Designing a minibinder for bacterial cytidine deaminase

The surface this binder covers on bacterial cytidine deaminase is made of loops and short stretches of helix, mixing aromatic rings, charged side chains and accessible backbone groups. The 72-residue binder lays its first helix across it, with its other two helices touching nearby. All structures and outcomes here are model predictions, so experiments might tell a different story.

Target sequence: MSSVCRCKVADGELVKAAVKARKLAYCPYSKYRVGAVVVGASGAVYTGANVENASFGLTVCAERIAIFKAITGGEKAIKAVYVAAKMPNPCGACRQVMAEFMRPDGKVVLISATGEGRIRRVETQTLKTLLPHAFSPAGAGL

Starting binder: DEDEDETQYLFHESEHLYQDMQMAAMYGKGSKEYKEIRRQLRQIRRKLEKLYQRTGDPVIKWLLNILAQILQ

In silico complex, binder last:
């Protein structure tokens, strides 16, 4: 799915797409592939994979790639994020970006898959469940 | 193998915790969030030290040098 699709896509299809998106990763330093799929408010689907840099501050995670594509593609909000890795664990930066565009009841799906693509576990959470681990906006007065 | 998988994961986690640390520092280096992130990076450094002793992997040595600079 290289183009934006506005038709409904079954949850299992989105899980498979996130696992496949890992193949797009540029991760020569860690070799750790992460794939992401984001569903915009319109229902359109956007994919991402991590893009590393030798300077750690410049590495961009798969979730942020997919979210940024969705927003610059015209979406005003994000309904769901699917993340696939051997041990999927959205970082604080990704949680913060999710919080910018998702409602607290927004869906976050964590997909554990082998390097060969075999799905081991699918865990569905809400963004609200993830918020205790995100950076607190209290320091910013928001 | 398991050592390689752990190295890849810990490398990945180091990248993300570094970015999280930089973001938390914008709100003050005394915050609980900043201190907790540094604690996690120190724990990763200790795990990588043990992994380096077992494997001799030069990628781990390189990462340990980065973590030393990041942590001071």
């Amino acid at each position: 799915m290289s183009s934006v699709c506005r038709c409904k896509v079954a949850d299992g299809e989105l899980v498979k797409a996130a696992v496949k998106a890992r193949k797009l990763a540029y991760c020569p330093y860690s070799k750790y592939r992460v794939g992401a799929v984001v569903v915009g408010a319109s229902g359109a689907v956007y994919t991402g994979a991590n893009v590393e840099n030798a300077s750690f501050g410049l590495t961009v995670c798969a979730e942020r790639i997919a979210i940024f594509k969705a927003i610059t593609g015209g979406e005003k909000a994000i309904k769901a994020v699917y993340v696939a890795a051997k041990m999927p664990n959205p970082c604080g930066a990704c949680r913060q970006v999710m919080a910018e565009f998702m409602r607290p009841d927004g869906k976050v799906v964590l997909i554990s898959a082998t390097g060969e693509g075999r799905i081991r576990r699918v865990e569905t959470q809400t963004l609200k469940t993830l918020l205790p681990h995100a950076f607190s906006p209290a320091g910013a007065g928001l | 193998d398991e050592d390689e998988d752990e190295t890849q994961y810990l490398f990945h986690e180091s990248e993300h915790l570094y970015q999280d640390m930089q973001m938390a520092a914008m709100y003050g280096k005394g915050s609980k969030e900043y201190k907790e992130i540094r604690r996690q990076l120190r724990q990763i450094r200790r795990k990588l030290e043990k992994l380096y002793q077992r494997t001799g992997d030069p990628v781990i040595k390189w990462l340990l040098n980065i973590l030393a600079q990041i942590l001071q």

Each round mutates the current lead, the best design so far, and is compared with it.

Round 1. Binder Tyr18, in the first helix, rests against target Phe56 and Gly57. What does Y18I do?

Result: The rank is essentially unchanged, so the starting design remains the lead. Ile18 keeps Phe56 and loses Gly57, suggesting that a smaller hydrophobic side chain is enough here.

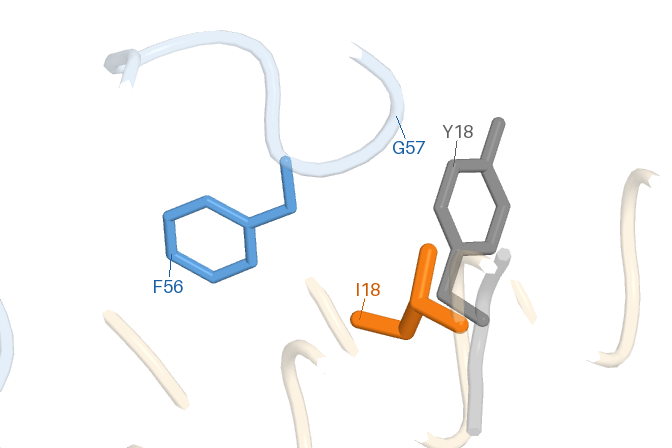
Y18I beside target Phe56 and Gly57, with the old side chain gray, the new one orange and target residues blue. Here and below, any dashes link polar atoms that lie close in one sampled model; the text counts only contacts that most of the models share.

Round 2. Binder Glu33, in the second helix, touches target Phe135. How does the charge reversal E33K fare?

Result: Predicted stability holds level, and the lead stays. Lys33 makes no lasting target contact, so the contact with Phe135 probably contributes little.

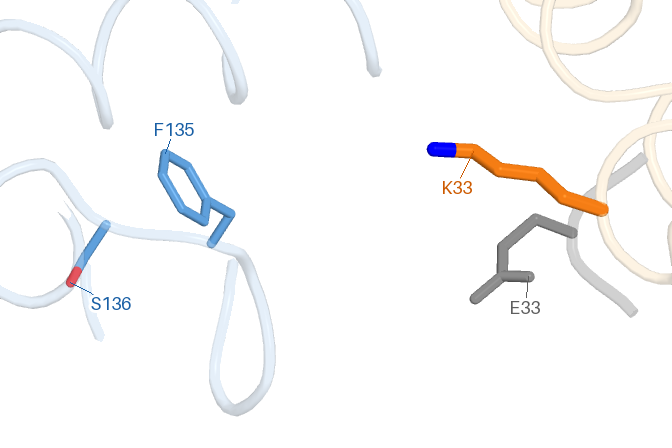
E33K near target Phe135 and Ser136.

Round 3. Binder Asp1 is free of the target, and Glu13 grazes target Asn89. Binder Glu15 lies against target Glu52, Phe56 and Thr59, hydrogen-bonding to the threonine. What happens with D1S, E13R and E15M?

Result: The trio is predicted to stabilize the complex and becomes the current lead. Ser1 and Arg13 gain no contacts, while Met15 fits against target Tyr29, Glu52 and Phe56. Removing a negative charge from beside Glu52 is a plausible reason, though no mutation is tested alone.

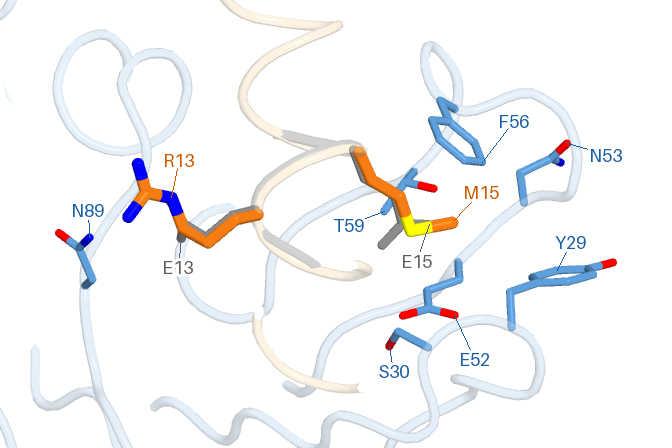
E15M and E13R with target Tyr29, Glu52, Phe56, Thr59 and Asn89.

Round 4. Binder Arg13 grazes target Asn89, Met15 meets Tyr29, Glu52 and Phe56, and Ile66 in the third helix touches Phe56. What follows from R13T, M15W and I66T?

Result: This variant ranks far lower and is dropped. Thr13 leaves the target, Thr66 keeps Phe56, and Trp15 hydrogen-bonds to Thr59 and the Phe56 backbone. Binder Gln19 loses its own bond to that backbone. The bulky indole may disturb its neighbors, or Thr66 may be too polar for the aromatic ring.

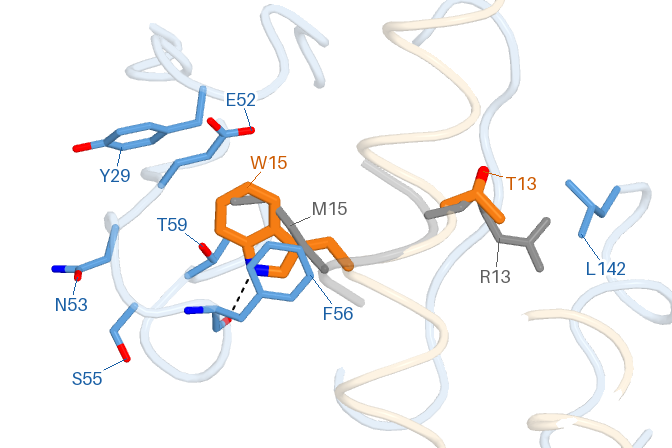
M15W and R13T with target Tyr29, Glu52, Phe56 and Thr59.

Round 5. In the current lead, binder Glu33 has no persistent target contact. What does E33W bring?

Result: The rank hardly moves, and Glu33 stays. Trp33 reaches target Ser136 and Pro137, but contact at this edge seems to be worth little.

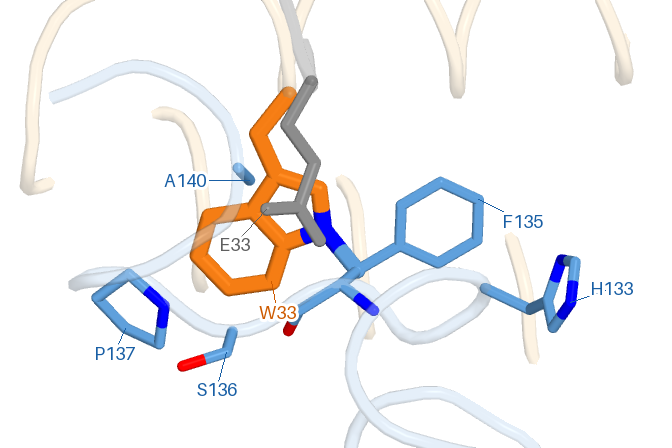
E33W near target Phe135, Ser136 and Pro137.

Round 6. Binder Asp5 forms a salt bridge with target Lys86, Phe11 covers Tyr29, Ser30 and Phe56, and Ile37 sits away from the target. How do D5E, F11I and I37S compare?

Result: They leave predicted stability about where it was and are not kept. Glu5 preserves the salt bridge, Ile11 retains Tyr29 and Ser30, and Ser37 remains out of contact. Keeping the charge at 5 and the hydrophobic character at 11 may be sufficient.

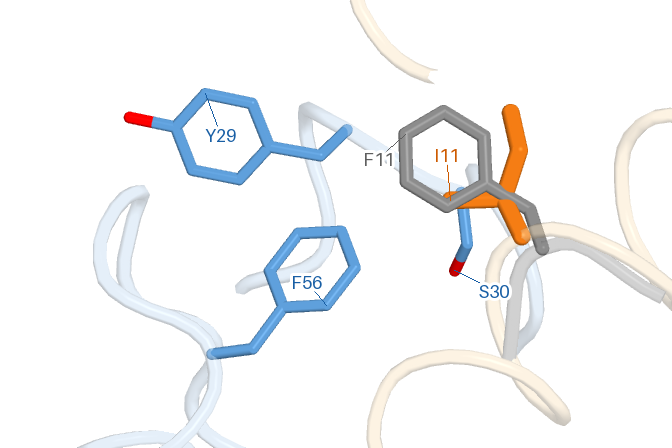
F11I with target Tyr29, Ser30 and Phe56.

Round 7. Binder Phe11, Met15 and Leu63 all touch target Phe56, and the first two also meet Tyr29. What is the effect of F11D, M15L and L63A?

Result: The set is predicted to destabilize the complex greatly, so the lead stands. Asp11 touches only Ser30, Leu15 loses Tyr29 while gaining Thr59, and Ala63 falls out of contact. Thinning the hydrophobic cover on both rings while placing a charge nearby is a likely cause.

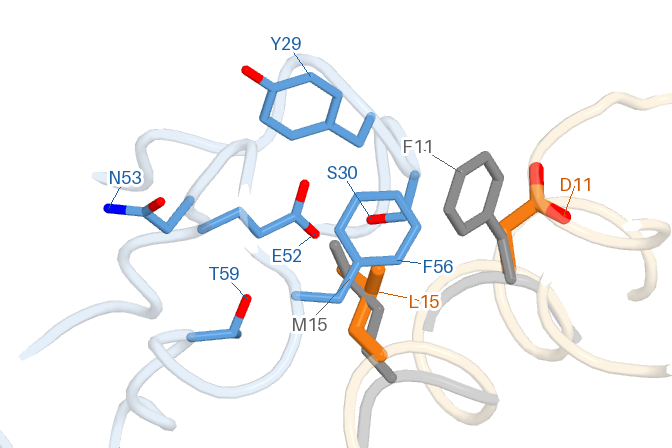
M15L and F11D with target Tyr29, Ser30, Glu52 and Phe56.

Round 8. Binder Asp5 pairs with target Lys86, and Gln8 lies along Ser30, Lys31 and Tyr32. Binder Gln19 touches Gly57 and hydrogen-bonds to Arg64 and the backbone of Phe56 and Thr59. What do D5E, Q8F and Q19H do?

Result: The rank falls steeply, and the variant is discarded. No reliable bound arrangement emerges, so new contacts cannot be read. Since D5E is tolerated in round 6, suspicion falls on the glutamine replacements; histidine may be unable to reproduce the hydrogen bonds of Gln19.

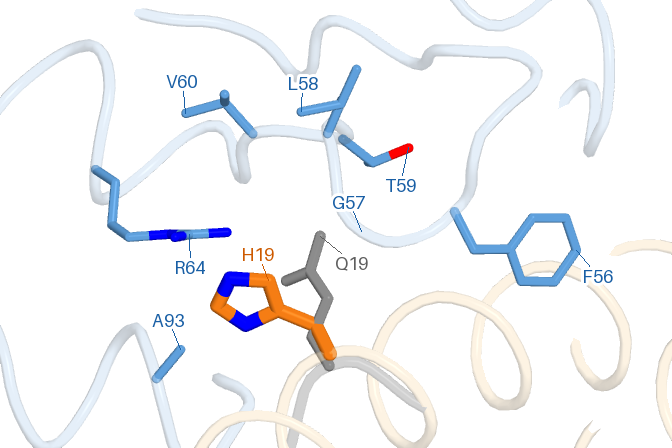
Q19H with target Phe56, Gly57, Thr59 and Arg64.

Round 9. Binder Phe11 covers target Tyr29, Ser30 and Phe56, Ser14 brushes Phe56, and Asp20 hydrogen-bonds to the backbone of Gly92 and Ala93. How do F11Y, S14V and D20Y fare?

Result: A large destabilization is predicted, and none is kept. Tyr11 retains the same partners and Val14 settles against Phe56, but Tyr20 meets Gly92 and Ala93 without hydrogen bonds. A carboxylate suits backbone NH groups, so its loss may be the main cost.

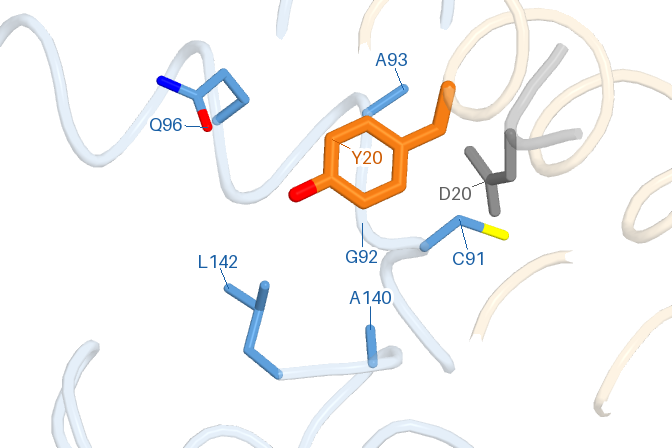
D20Y with target Cys91, Gly92, Ala93 and Gln96.

Round 10. Binder Phe11 sits against target Tyr29, Ser30 and Phe56. What does F11I do alone?

Result: It ranks about level, leaving the lead in place. Ile11 touches only Ser30, but binder Trp62 now reaches both rings, which may compensate.

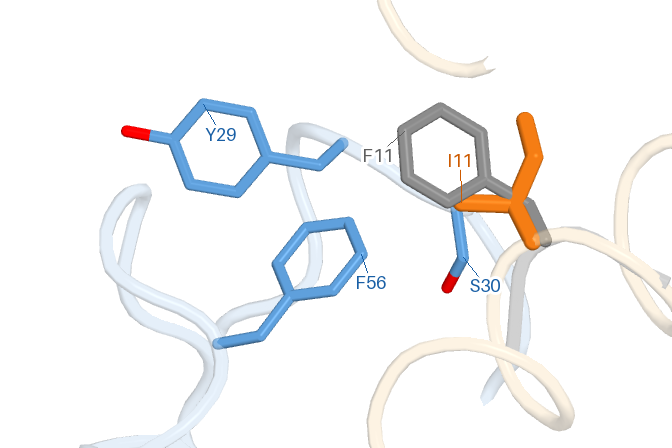
F11I beside target Tyr29, Ser30 and Phe56.

Round 11. Binder Gln8 lines target Ser30, Lys31 and Tyr32, Gln22 skims Gly57, and Ile66 touches Phe56. What comes of Q8L, Q22M and I66L?

Result: The design ranks much lower and is set aside. Its placement on the target is too uncertain for contacts to explain why. As in round 8, Gln8 turns hydrophobic, which may suit that partly polar loop poorly.

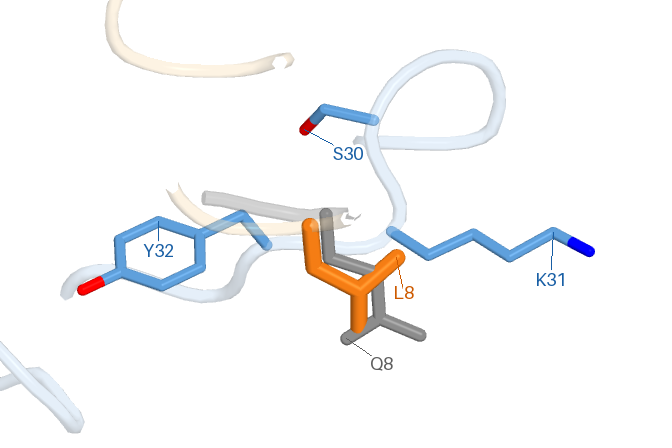
Q8L with target Ser30, Lys31 and Tyr32.

Round 12. Binder Met23 lightly touches target Gly92 and Ala93. How does M23F compare?

Result: No real change in stability is predicted, and Met23 stays. Phe23 only skims Ala93, so the ring apparently finds little extra surface.

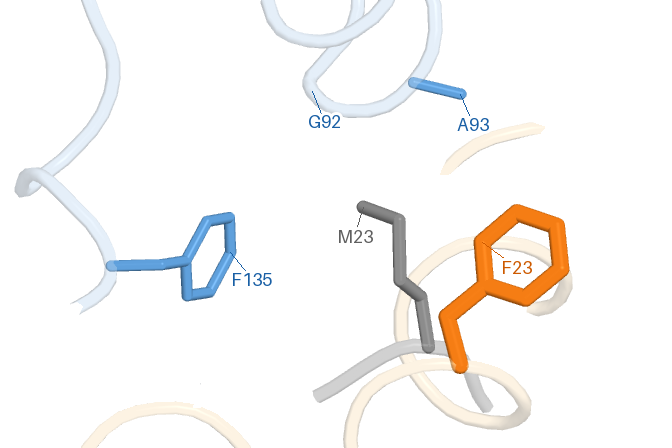
M23F near target Gly92, Ala93 and Phe135.

Round 13. Binder His16 rests against target Cys61 and Cys91. What happens with H16Q?

Result: The mutation ranks higher and joins the current lead. Gln16 gives up Cys61, keeps Cys91 and hydrogen-bonds to the Asn89 backbone. Its flexible amide probably reaches a partner that the rigid imidazole misses.

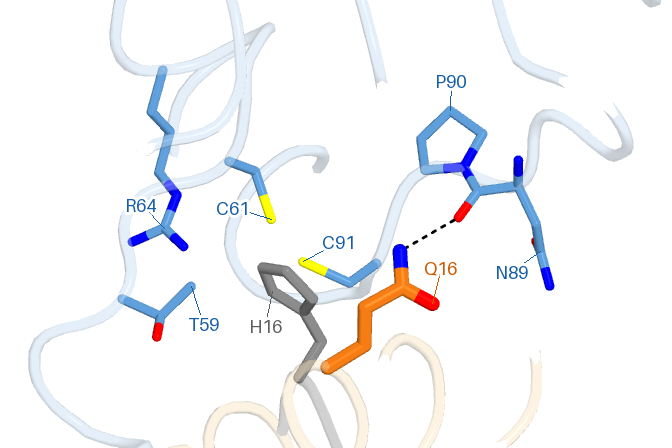
H16Q with target Cys61, Asn89, Pro90 and Cys91.

Round 14. Binder Gln8 lies along target Ser30, Lys31 and Tyr32, while Leu63 touches Phe56 and Ile70 grazes it. What do Q8E, L63W and I70L do?

Result: Together they are predicted to destabilize the complex and are dropped. Glu8 loses Ser30, Leu70 still grazes Phe56, and Trp63 spans Tyr29 and Phe56. Binder Phe11 loses both rings, hinting that the tryptophan crowds it out.

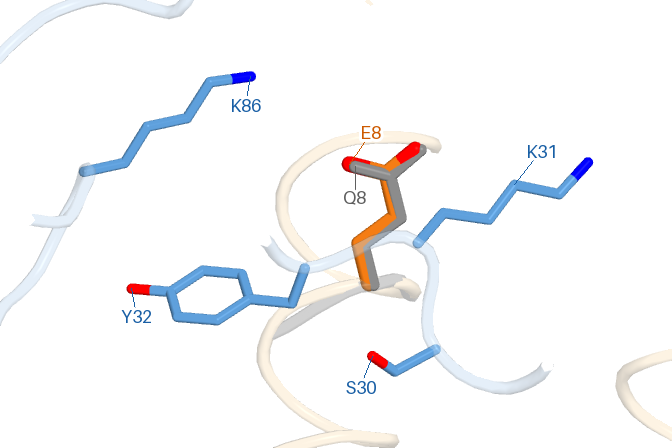
Q8E with target Ser30, Lys31, Tyr32 and Lys86.

Round 15. Binder Phe11 still meets target Tyr29, Ser30 and Phe56. How does F11I fare with Gln16 present?

Result: The rank is about the same, and the lead is unchanged. Ile11 keeps only Ser30, with no gain elsewhere, so the phenyl ring seems dispensable.

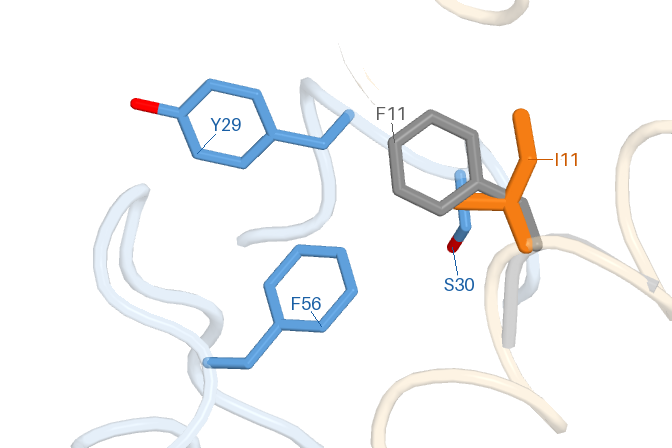
F11I next to target Tyr29, Ser30 and Phe56.

Round 16. Binder Phe11, Tyr18 and Leu63 all contact target Phe56; Phe11 also meets Tyr29 and Ser30, and Tyr18 meets Gly57. What follows from F11I, Y18I and L63A?

Result: This combination is predicted to stabilize the complex and takes the lead. All three smaller residues touch Phe56, although binder Gln19 loses its bond to that residue's backbone. In the third helix, binder Val59 reaches target Tyr29, while Trp62 meets Phe56 and hydrogen-bonds to the Ala54 backbone. Less bulk may let this helix settle closer. F11I and Y18I are each neutral alone and L63A is never isolated, so the credit belongs to the set.

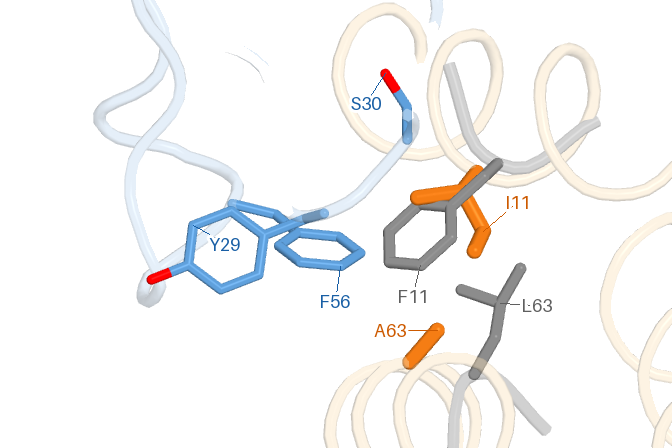
F11I and L63A with target Tyr29, Ser30 and Phe56.

That design is the best overall and ranks far higher than the start, with a confidently predicted interface. It carries D1S, F11I, E13R, E15M, H16Q, Y18I and L63A.

Final binder: SEDEDETQYLIHRSMQLIQDMQMAAMYGKGSKEYKEIRRQLRQIRRKLEKLYQRTGDPVIKWALNILAQILQ

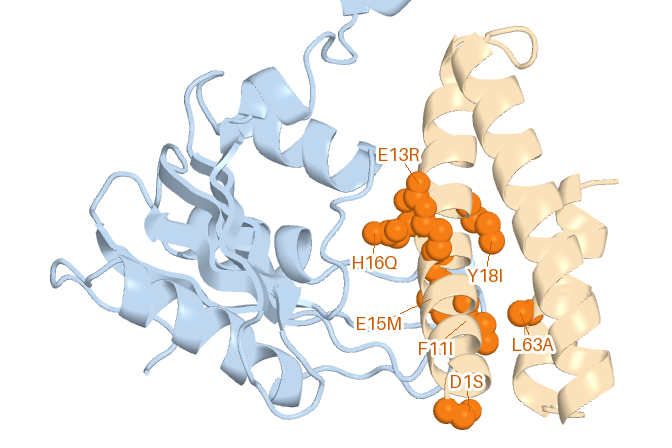
The whole final complex, with the target pale blue, the binder pale orange and side chains that differ from the start as orange spheres.

For this target, the predictions favor a close hydrophobic fit around Tyr29 and Phe56. Binder Ile11, Ile18 and Ala63 provide compact side chains, supported by Val59, Trp62 and Ile66. Position 15 does best with neutral, flexible methionine beside target Glu52. Designs with Asp11, Trp15, Leu15 or Trp63 rank lower, though each carries other mutations too.

Around that patch, the predictions favor polar groups with specific partners: binder Gln16 for the target's Asn89 backbone, Gln19 for Arg64 and the Thr59 backbone, Asp20 for the Gly92 and Ala93 backbone, and an acid at position 5 for Lys86. Binder Gln8 is also worth keeping, since every combination that replaces it ranks lower. Extra bulk at binder positions 23 and 33 brings no predicted benefit. The changes to avoid are those that crowd the aromatic patch, bring charge into it or trade backbone hydrogen bonds for bulk.